User: The target is a TfoX N-terminal domain-containing protein: MAASTDYLDFILDQLSNWKTIHYKRMFGCIGLYADDLMFGIVSKELLYFKVDESNKADYLAAGSEALKLFKNNSVVASFYEVPIEILEDANQVIAWAKVSLEIQKSKDKK

The starting antibody Fv, numbered sequentially along its heavy chain (HC) and light chain (LC), is: VH: QVQLQESGPGLVKPSETLSLTCTVSGFSVSKSDWHWVRQAPGKGLEWLGVIYPSGRTKYNTPFTSRLTISVDTSKNQFSLKLSSVTAADTAVYYCARLDRMSLDHWGQGTLVTVSS VL: EIVLTQSPDFQSVTPKEKVTITCRASQSVYSFLHWYQQKPDQSPKLLIKHASELHSGIPSRFSGSGSGTDFTLTINSLEAEDAATYYCQQSRKLPYTFGQGTKLEIK

A model of the two together, with the target as the first chain:
């Protein structure tokens, strides 16, 4: 709990120059929202962003894996781990977050 | 189960290039961030740099002009080259794996002495 | 660059006593502060990760605390095998940096 709180604060700080981020605790994880759309998930002190065919290659090239939830490690195929290389650079993590928000915006119009 | 082992020459002449290889077993070199750290005799630990799964690297500022870190996925290895060495580069060199923002596995270390 | 300052540099300690080592960061590292033990002629060994999480296989007499800039490593009931040099290290920001080390000896 305490380590998760510090991790969340770190993520919010990294994104602070971009948008106001809201979060909600959910089934063993934390959902990250911008413009009322969930673009990211924090689980077990890892950050995951929304992925589709437009950005998936970048995650695969970095060796990122899809989010696994619950004890049975069910795969959440549309969320991938943000690489540490990206996470540690606020400008880069914001750039990747913007793409994930745009993916959610395009799905929301449908 | 994850094991890292440094290898390379223990003696390097001044002005030449120090070259080391870290062999990784029990884990794919493509799946983590890999770091080099050194320790001069009787001194503390100094971080040198990292190579990411993307193949990109970041180096500590004093070494940006002299240090190259690379990966060979076919041999499951990553490597360090430090050019134009001096006696100040004499140290034990460690390779290490980053997992969840901590260096959880280290090689045994290899002493490199820079001497004519 | 984030500077980590450990205190003390050196401590001679009686077995079974409590030992406290501190690490102060020049700016916040959140919980991205880790503790390593290094025995003579050995590589560093991860003890505590994320300020307070005990690494697998590390004895429960070791504990860590702190967040932000002020961190503490505690050894409850020191054993002879704990004679070593201890380093804190931050992974909040590149370059990763280590404290200067704290050497513990047994009286």
């Amino acid at each position: 709990m305490a380590a998760s709180t510090d991790y969340l604060d770190f993520i919010l700080d990294q994104l602070s120059n971009w948008k106001t981020i809201h979060y909600k605790r959910m089934f063993g994880c934390i959902g990250l929202y911008a413009d009322d759309l969930m673009f990211g998930i924090v689980s077990k002190e890892l950050l995951y962003f929304k992925v589709d065919e437009s950005n998936k290659a970048d995650y695969l090239a970095a060796g990122s894996e899809a989010l696994k939830l619950f004890k049975n490690n069910s795969v959440v195929a549309s969320f991938y781990e943000v690489p540490i290389e990206i996470l540690e650079d606020a400008n880069q993590v914001i750039a990747w977050a913007k793409v994930s928000l745009e993916i959610q915006k395009s799905k929301d119009k449908k | 189960q994850v094991q890292l082992q440094e290898s390379g020459p223990g003696l390097v002449k001044p002005s030449e290039t120090l070259s080391l290889t870290c062999t990784v077993s029990g884990f794919s070199v493509s799946k983590s961030d890999w770091h080099w750290v050194r320790q001069a005799p009787g001194k503390g630990l100094e971080w040198l740099g990292v190579i990411y799964p993307s193949g990109r690297t970041k180096y500590n500022t004093p070494f940006t002009s002299r240090l190259t870190i690379s990966v060979d996925t076919s041999k499951n290895q990553f490597s360090l080259k430090l050019s134009s060495v001096t006696a100040a580069d004499t140290a034990v060199y460690y390779c290490a794996r980053l997992d969840r923002m901590s260096l959880d596995h280290w090689g045994q270390g290899t002493l490199v002495t820079v001497s004519s | 660059e984030i500077v980590l300052t450990q205190s003390p540099d050196f401590q001679s300690v009686t077995p079974k006593e409590k030992v406290t080592i501190t690490c102060r960061a020049s700016q916040s590292v959140y919980s991205f502060l880790h503790w390593y033990q290094q025995k003579p002629d050995q590589s560093p060994k991860l003890l505590i990760k994320h300020a307070s999480e005990l690494h697998s296989g590390i004895p429960s007499r070791f504990s860590g605390s702190g967040s932000g800039t002020d961190f503490t490593l505690t050894i409850n009931s020191l054993e002879a095998e704990d004679a070593a040099t201890y380093y804190c290290q931050q992974s909040r920001k590149l370059p990763y940096t280590f404290g200067q080390g704290t050497k513990l000896e047994i009286k």

Expert: Every structure, gain, loss and unchanged result here is computed rather than measured.

User: Is M to R at HC position 101 likely to gain or lose affinity?

Expert: Likely neither; predicted affinity holds. In CDR-H3, arginine keeps methionine's contact with target I84 and also reaches target F10, suggesting that its long carbon stem can do similar work. Elsewhere, one hydrogen bond appears, another disappears, and HC L98 leaves target I84. The starting design stays.

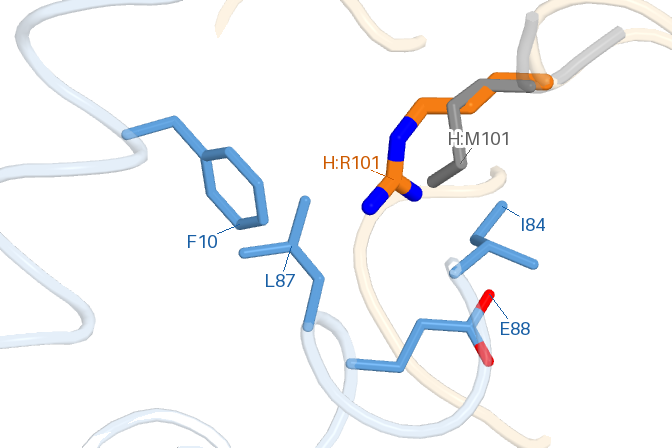
M to R at HC position 101, with the old side chain gray, the new one orange, and target F10, I84, L87 and E88 blue. Only one of the repeated predictions is pictured each time, with dashes for its possible hydrogen bonds; only those that persist from model to model count as bonds in the text.

User: Is L to I at HC position 98 a gain-of-affinity mutation?

Expert: No, predicted affinity falls sharply. This CDR-H3 leucine rests against target I84. Isoleucine branches closer to the backbone and may fit poorly, but the variant cannot be placed reliably, so that remains a guess.

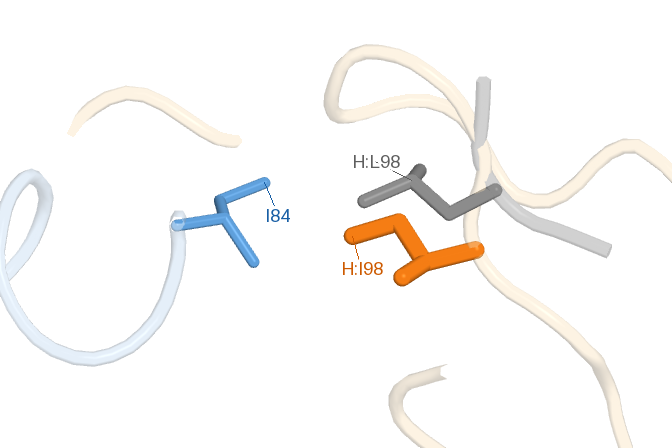
L to I at HC position 98, with target I84.

User: Do R to A at HC position 56, F to E at LC position 32 and R to N at LC position 92 together strengthen binding?

Expert: No, predicted binding gets much weaker. HC R56 and LC R92 give up salt bridges to target E85 and D13, while a charge replaces the LC F32 ring lying against target Y7 and F10. The antibody adopts a different pose, with both new LC residues contacting target K24. No single mutation can be blamed.

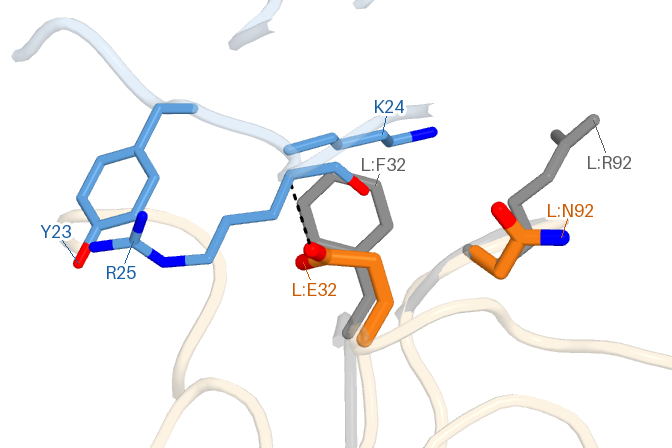
R to N at LC position 92 and F to E at LC position 32 near target Y23, K24 and R25, with the old binder laid onto the new pose.

User: Does Y to S at HC position 52 make a better or a worse binder?

Expert: A far worse one, by prediction. This CDR-H2 tyrosine lies against target E85 and hydrogen-bonds to target E88. Serine keeps a hydroxyl but is probably too short for either job, though its pose is uncertain.

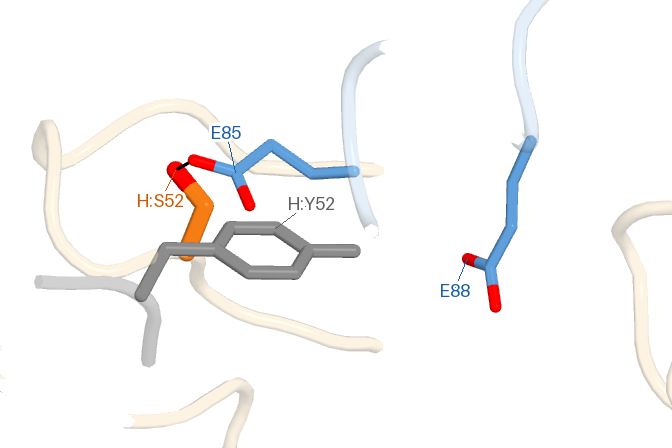
Y to S at HC position 52, with target E85 and E88.

User: Would combining D to K at HC position 33, Y to R at HC position 52 and P to Y at HC position 53 mature affinity?

Expert: No, it severely erodes computed affinity. Beforehand, HC D33 grazes target I84, HC Y52 engages target E85 and E88, and HC P53 sits against target A62. Losing the tyrosine may contribute, but no dependable pose emerges and the effects cannot be separated.

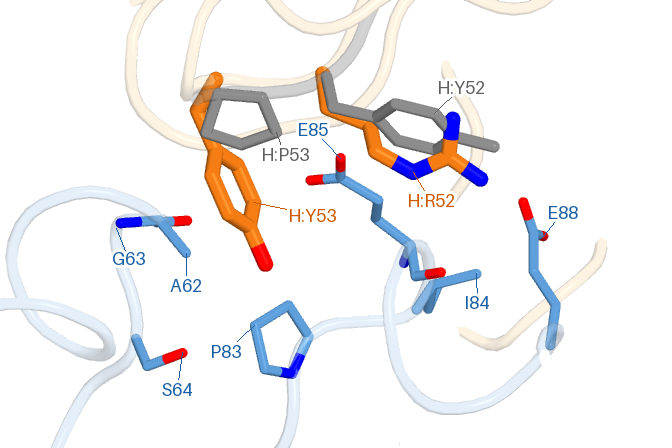
Y to R at HC position 52 and P to Y at HC position 53, laid onto the earlier pose near target A62, I84, E85 and E88.

User: Are K to S at HC position 31, S to N at HC position 54 and S to T at LC position 31 together likely to gain or lose affinity?

Expert: They are predicted to lose a great deal. HC K31 only brushes target E65, but HC S54 and LC S31 hydrogen-bond to target E85 and D6. Larger side chains might disturb those bonds, although the model is too uncertain to tell.

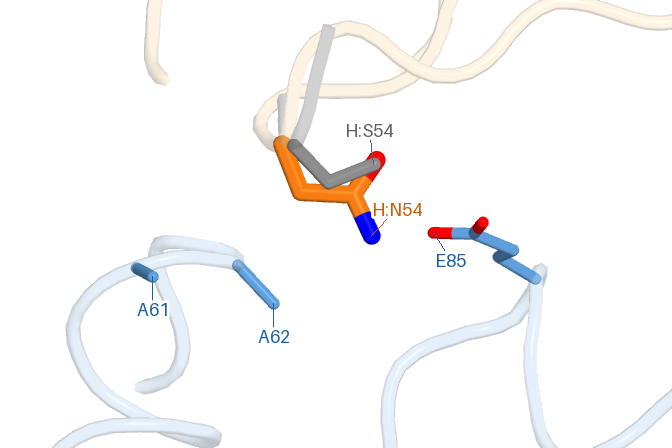
S to N at HC position 54, laid onto the earlier pose near target A61, A62 and E85.

User: Is P to K at HC position 53 a gain-of-affinity mutation?

Expert: Yes, predicted affinity improves. Lysine only skims target A62 and G63, where proline rests on A62, so its own contacts do not explain the gain. Removing proline may relax CDR-H2, since neighbouring HC Y52 now reaches target I84, and a positive charge may suit this acidic surface. This becomes the best design so far.

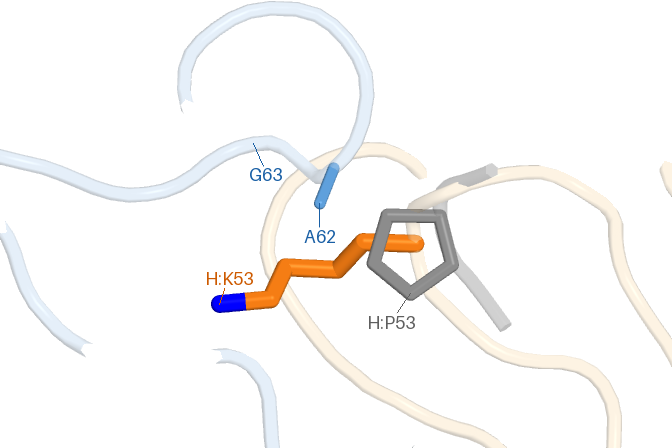
P to K at HC position 53, with target A62 and G63.

User: Does Y to I at LC position 30 strengthen that design's hold on the target?

Expert: No, modelled binding gets much weaker. Isoleucine keeps this CDR-L1 position against target D9 and F10 but cannot make tyrosine's hydrogen bond to target D13. Its contact with target D6 also goes, as do hydrogen bonds to D6 from LC S31 and S67. Hydrophobic bulk alone seems insufficient.

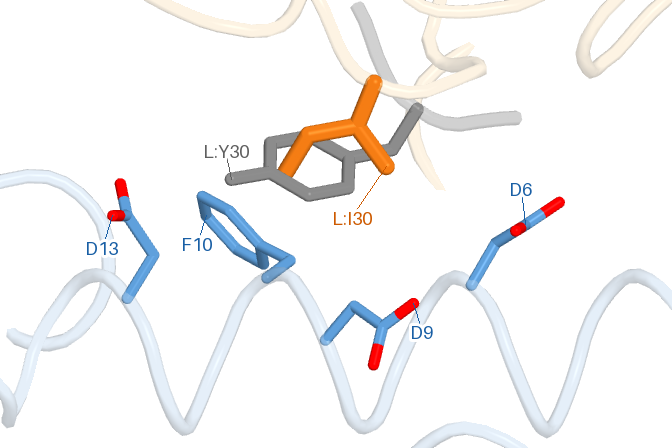
Y to I at LC position 30, with target D6, D9, F10 and D13.

User: Does A to V at LC position 51 give a better or a worse binder?

Expert: Neither; predicted binding stays comparable. This CDR-L2 position makes no lasting target contact with either side chain. Some contacts lapse elsewhere, including a salt bridge from HC R100 to target E45, without evident cost. The best design so far is unchanged.

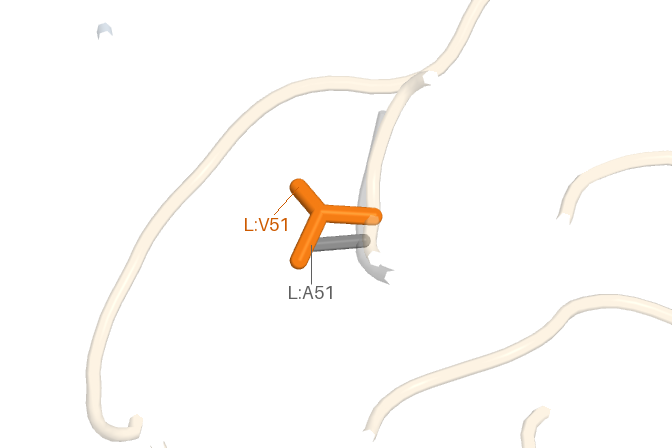
A to V at LC position 51, with no target residue near enough to draw.

User: Would D to Y at HC position 33, M to H at HC position 101 and A to V at LC position 51 together be affinity-maturing?

Expert: Yes, they mature predicted affinity. Both old HC residues merely graze target I84, whereas both new rings settle against it. HC Y33, in CDR-H1, also hydrogen-bonds to the backbone of target I84, and HC H101 to that of target E45. LC V51 still lacks a steady contact and is neutral alone, so the HC pair probably supplies the gain, though neither is isolated. All three carry forward.

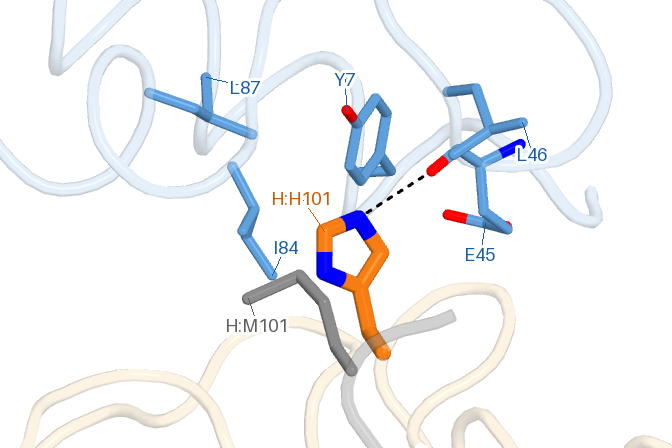
M to H at HC position 101, with target Y7, E45, L46, I84 and L87.

User: Is F to L at LC position 32 likely to gain or lose affinity?

Expert: It is predicted to gain. Leucine in CDR-L1 touches target Y7 and F10, as phenylalanine does. Meanwhile, HC H101 gains packing and a hydrogen bond with target Y7, and HC R100 recovers its salt bridge to target E45. The smaller side chain may let CDR-H3 seat better. This is now the best design so far.

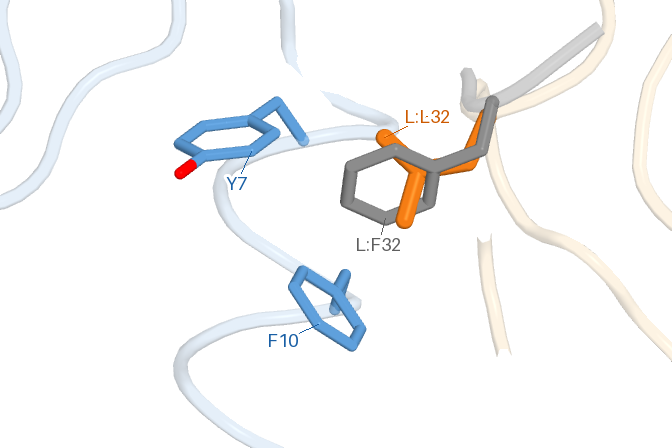
F to L at LC position 32, with target Y7 and F10.

User: Is L to F at LC position 94 a gain-of-affinity mutation?

Expert: No, it reduces computed affinity. This CDR-L3 leucine leans on target E88, while phenylalanine finds no stable contact, and HC Y52 also loses its packing there. New polar contacts to E88 from HC K58 and LC Y96 apparently do not compensate.

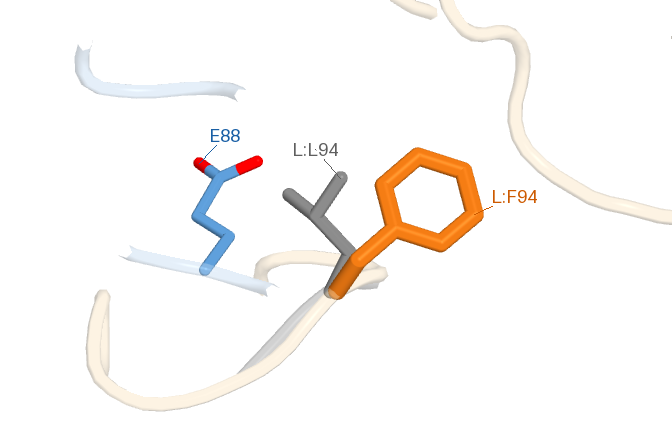
L to F at LC position 94, with target E88.

User: Does Y to R at HC position 52, on its own, strengthen binding?

Expert: No, binding is expected to weaken. Arginine stays against target E85 but loses tyrosine's contacts with target I84 and E88, including the hydrogen bond. It forms no salt bridge despite the nearby acids, suggesting that shape matters more than charge here.

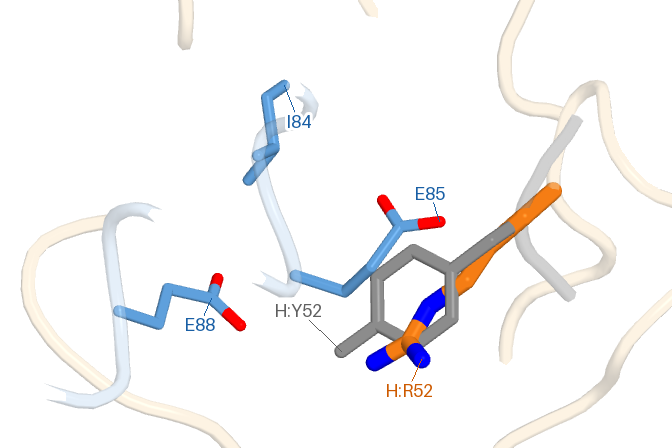
Y to R at HC position 52, with target I84, E85 and E88.

User: Does H to Y at HC position 101 make a better or a worse binder?

Expert: A worse one, as modelled. Tyrosine preserves the contacts with target Y7 and I84 but loses the hydrogen bond to the backbone of target E45. LC S31 and L32 also lose contact with target Y7, perhaps because the larger ring displaces its neighbours.

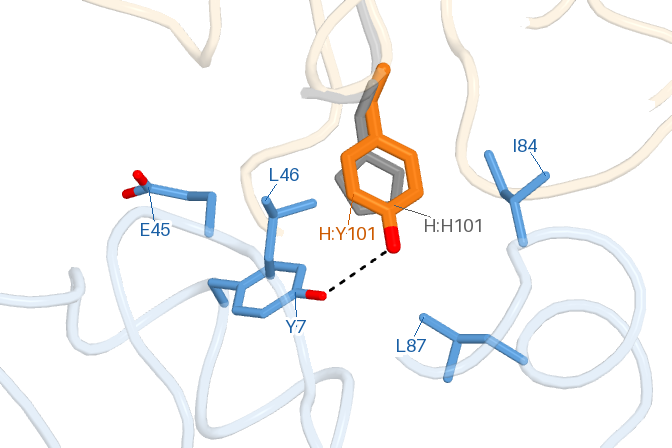
H to Y at HC position 101, with target Y7, E45, L46, I84 and L87.

User: Would R to K at HC position 100, Y to L at LC position 30 and H to N at LC position 50 together mature affinity?

Expert: No, they greatly erode predicted affinity. HC K100 keeps the hydrogen bond to target K44's backbone but loses the E45 salt bridge and the packing against target K44 and L46. LC L30 cannot hydrogen-bond to target D13, and LC N50 leaves target E45 and only brushes D6. The tyrosine loss echoes the earlier isoleucine result, but its share is unknown.

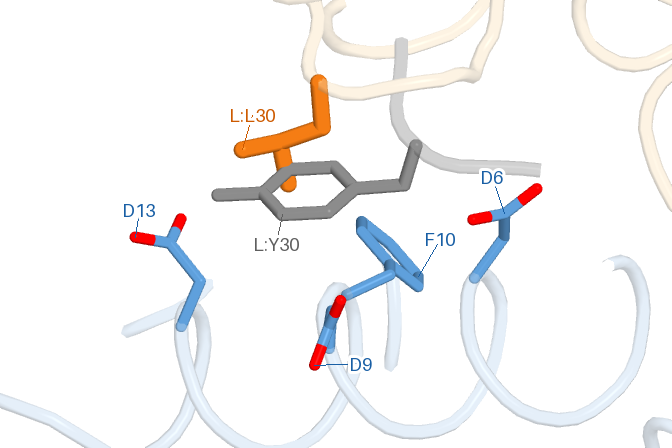
Y to L at LC position 30, with target D6, D9, F10 and D13.

User: Which design is best overall?

Expert: The one carrying HC Y33, K53 and H101 with LC L32 and V51. Its interface is confidently modelled, and it is predicted to bind far better than the start: VH: QVQLQESGPGLVKPSETLSLTCTVSGFSVSKSYWHWVRQAPGKGLEWLGVIYKSGRTKYNTPFTSRLTISVDTSKNQFSLKLSSVTAADTAVYYCARLDRHSLDHWGQGTLVTVSS VL: EIVLTQSPDFQSVTPKEKVTITCRASQSVYSLLHWYQQKPDQSPKLLIKHVSELHSGIPSRFSGSGSGTDFTLTINSLEAEDAATYYCQQSRKLPYTFGQGTKLEIK

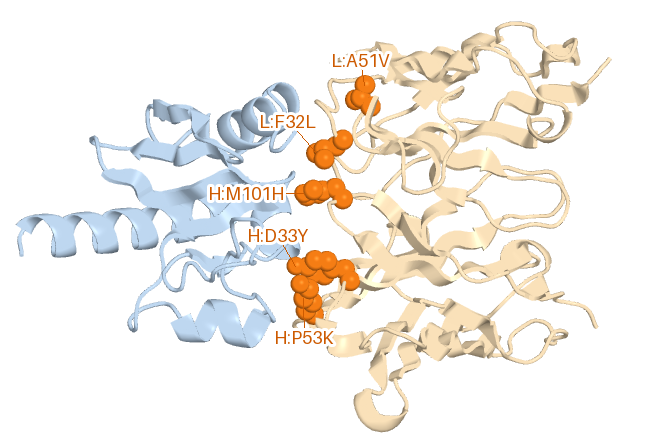
The whole final complex, with the target pale blue, the binder pale orange and the mutated side chains as orange spheres.

User: What does this target want from a binder?

Expert: The predictions favor covering target Y7, F10 and I84 while hydrogen-bonding around them. Rings with polar groups do both: tyrosine at HC 52 and LC 30, histidine at HC 101, and possibly tyrosine at HC 33. Leucine is preferred at LC 32, LC 94 and HC 98, and lysine over proline at HC 53. HC K31, HC R100 and LC R92 pair with target E65, E45 and D13, though their individual value is untested.

The predictions argue against removing the tyrosines at HC 52 or LC 30, putting larger rings at HC 101 or LC 94, or using isoleucine at HC 98. Positive charge alone does not appear to be enough, even on this acidic surface, because the side chain must also fit.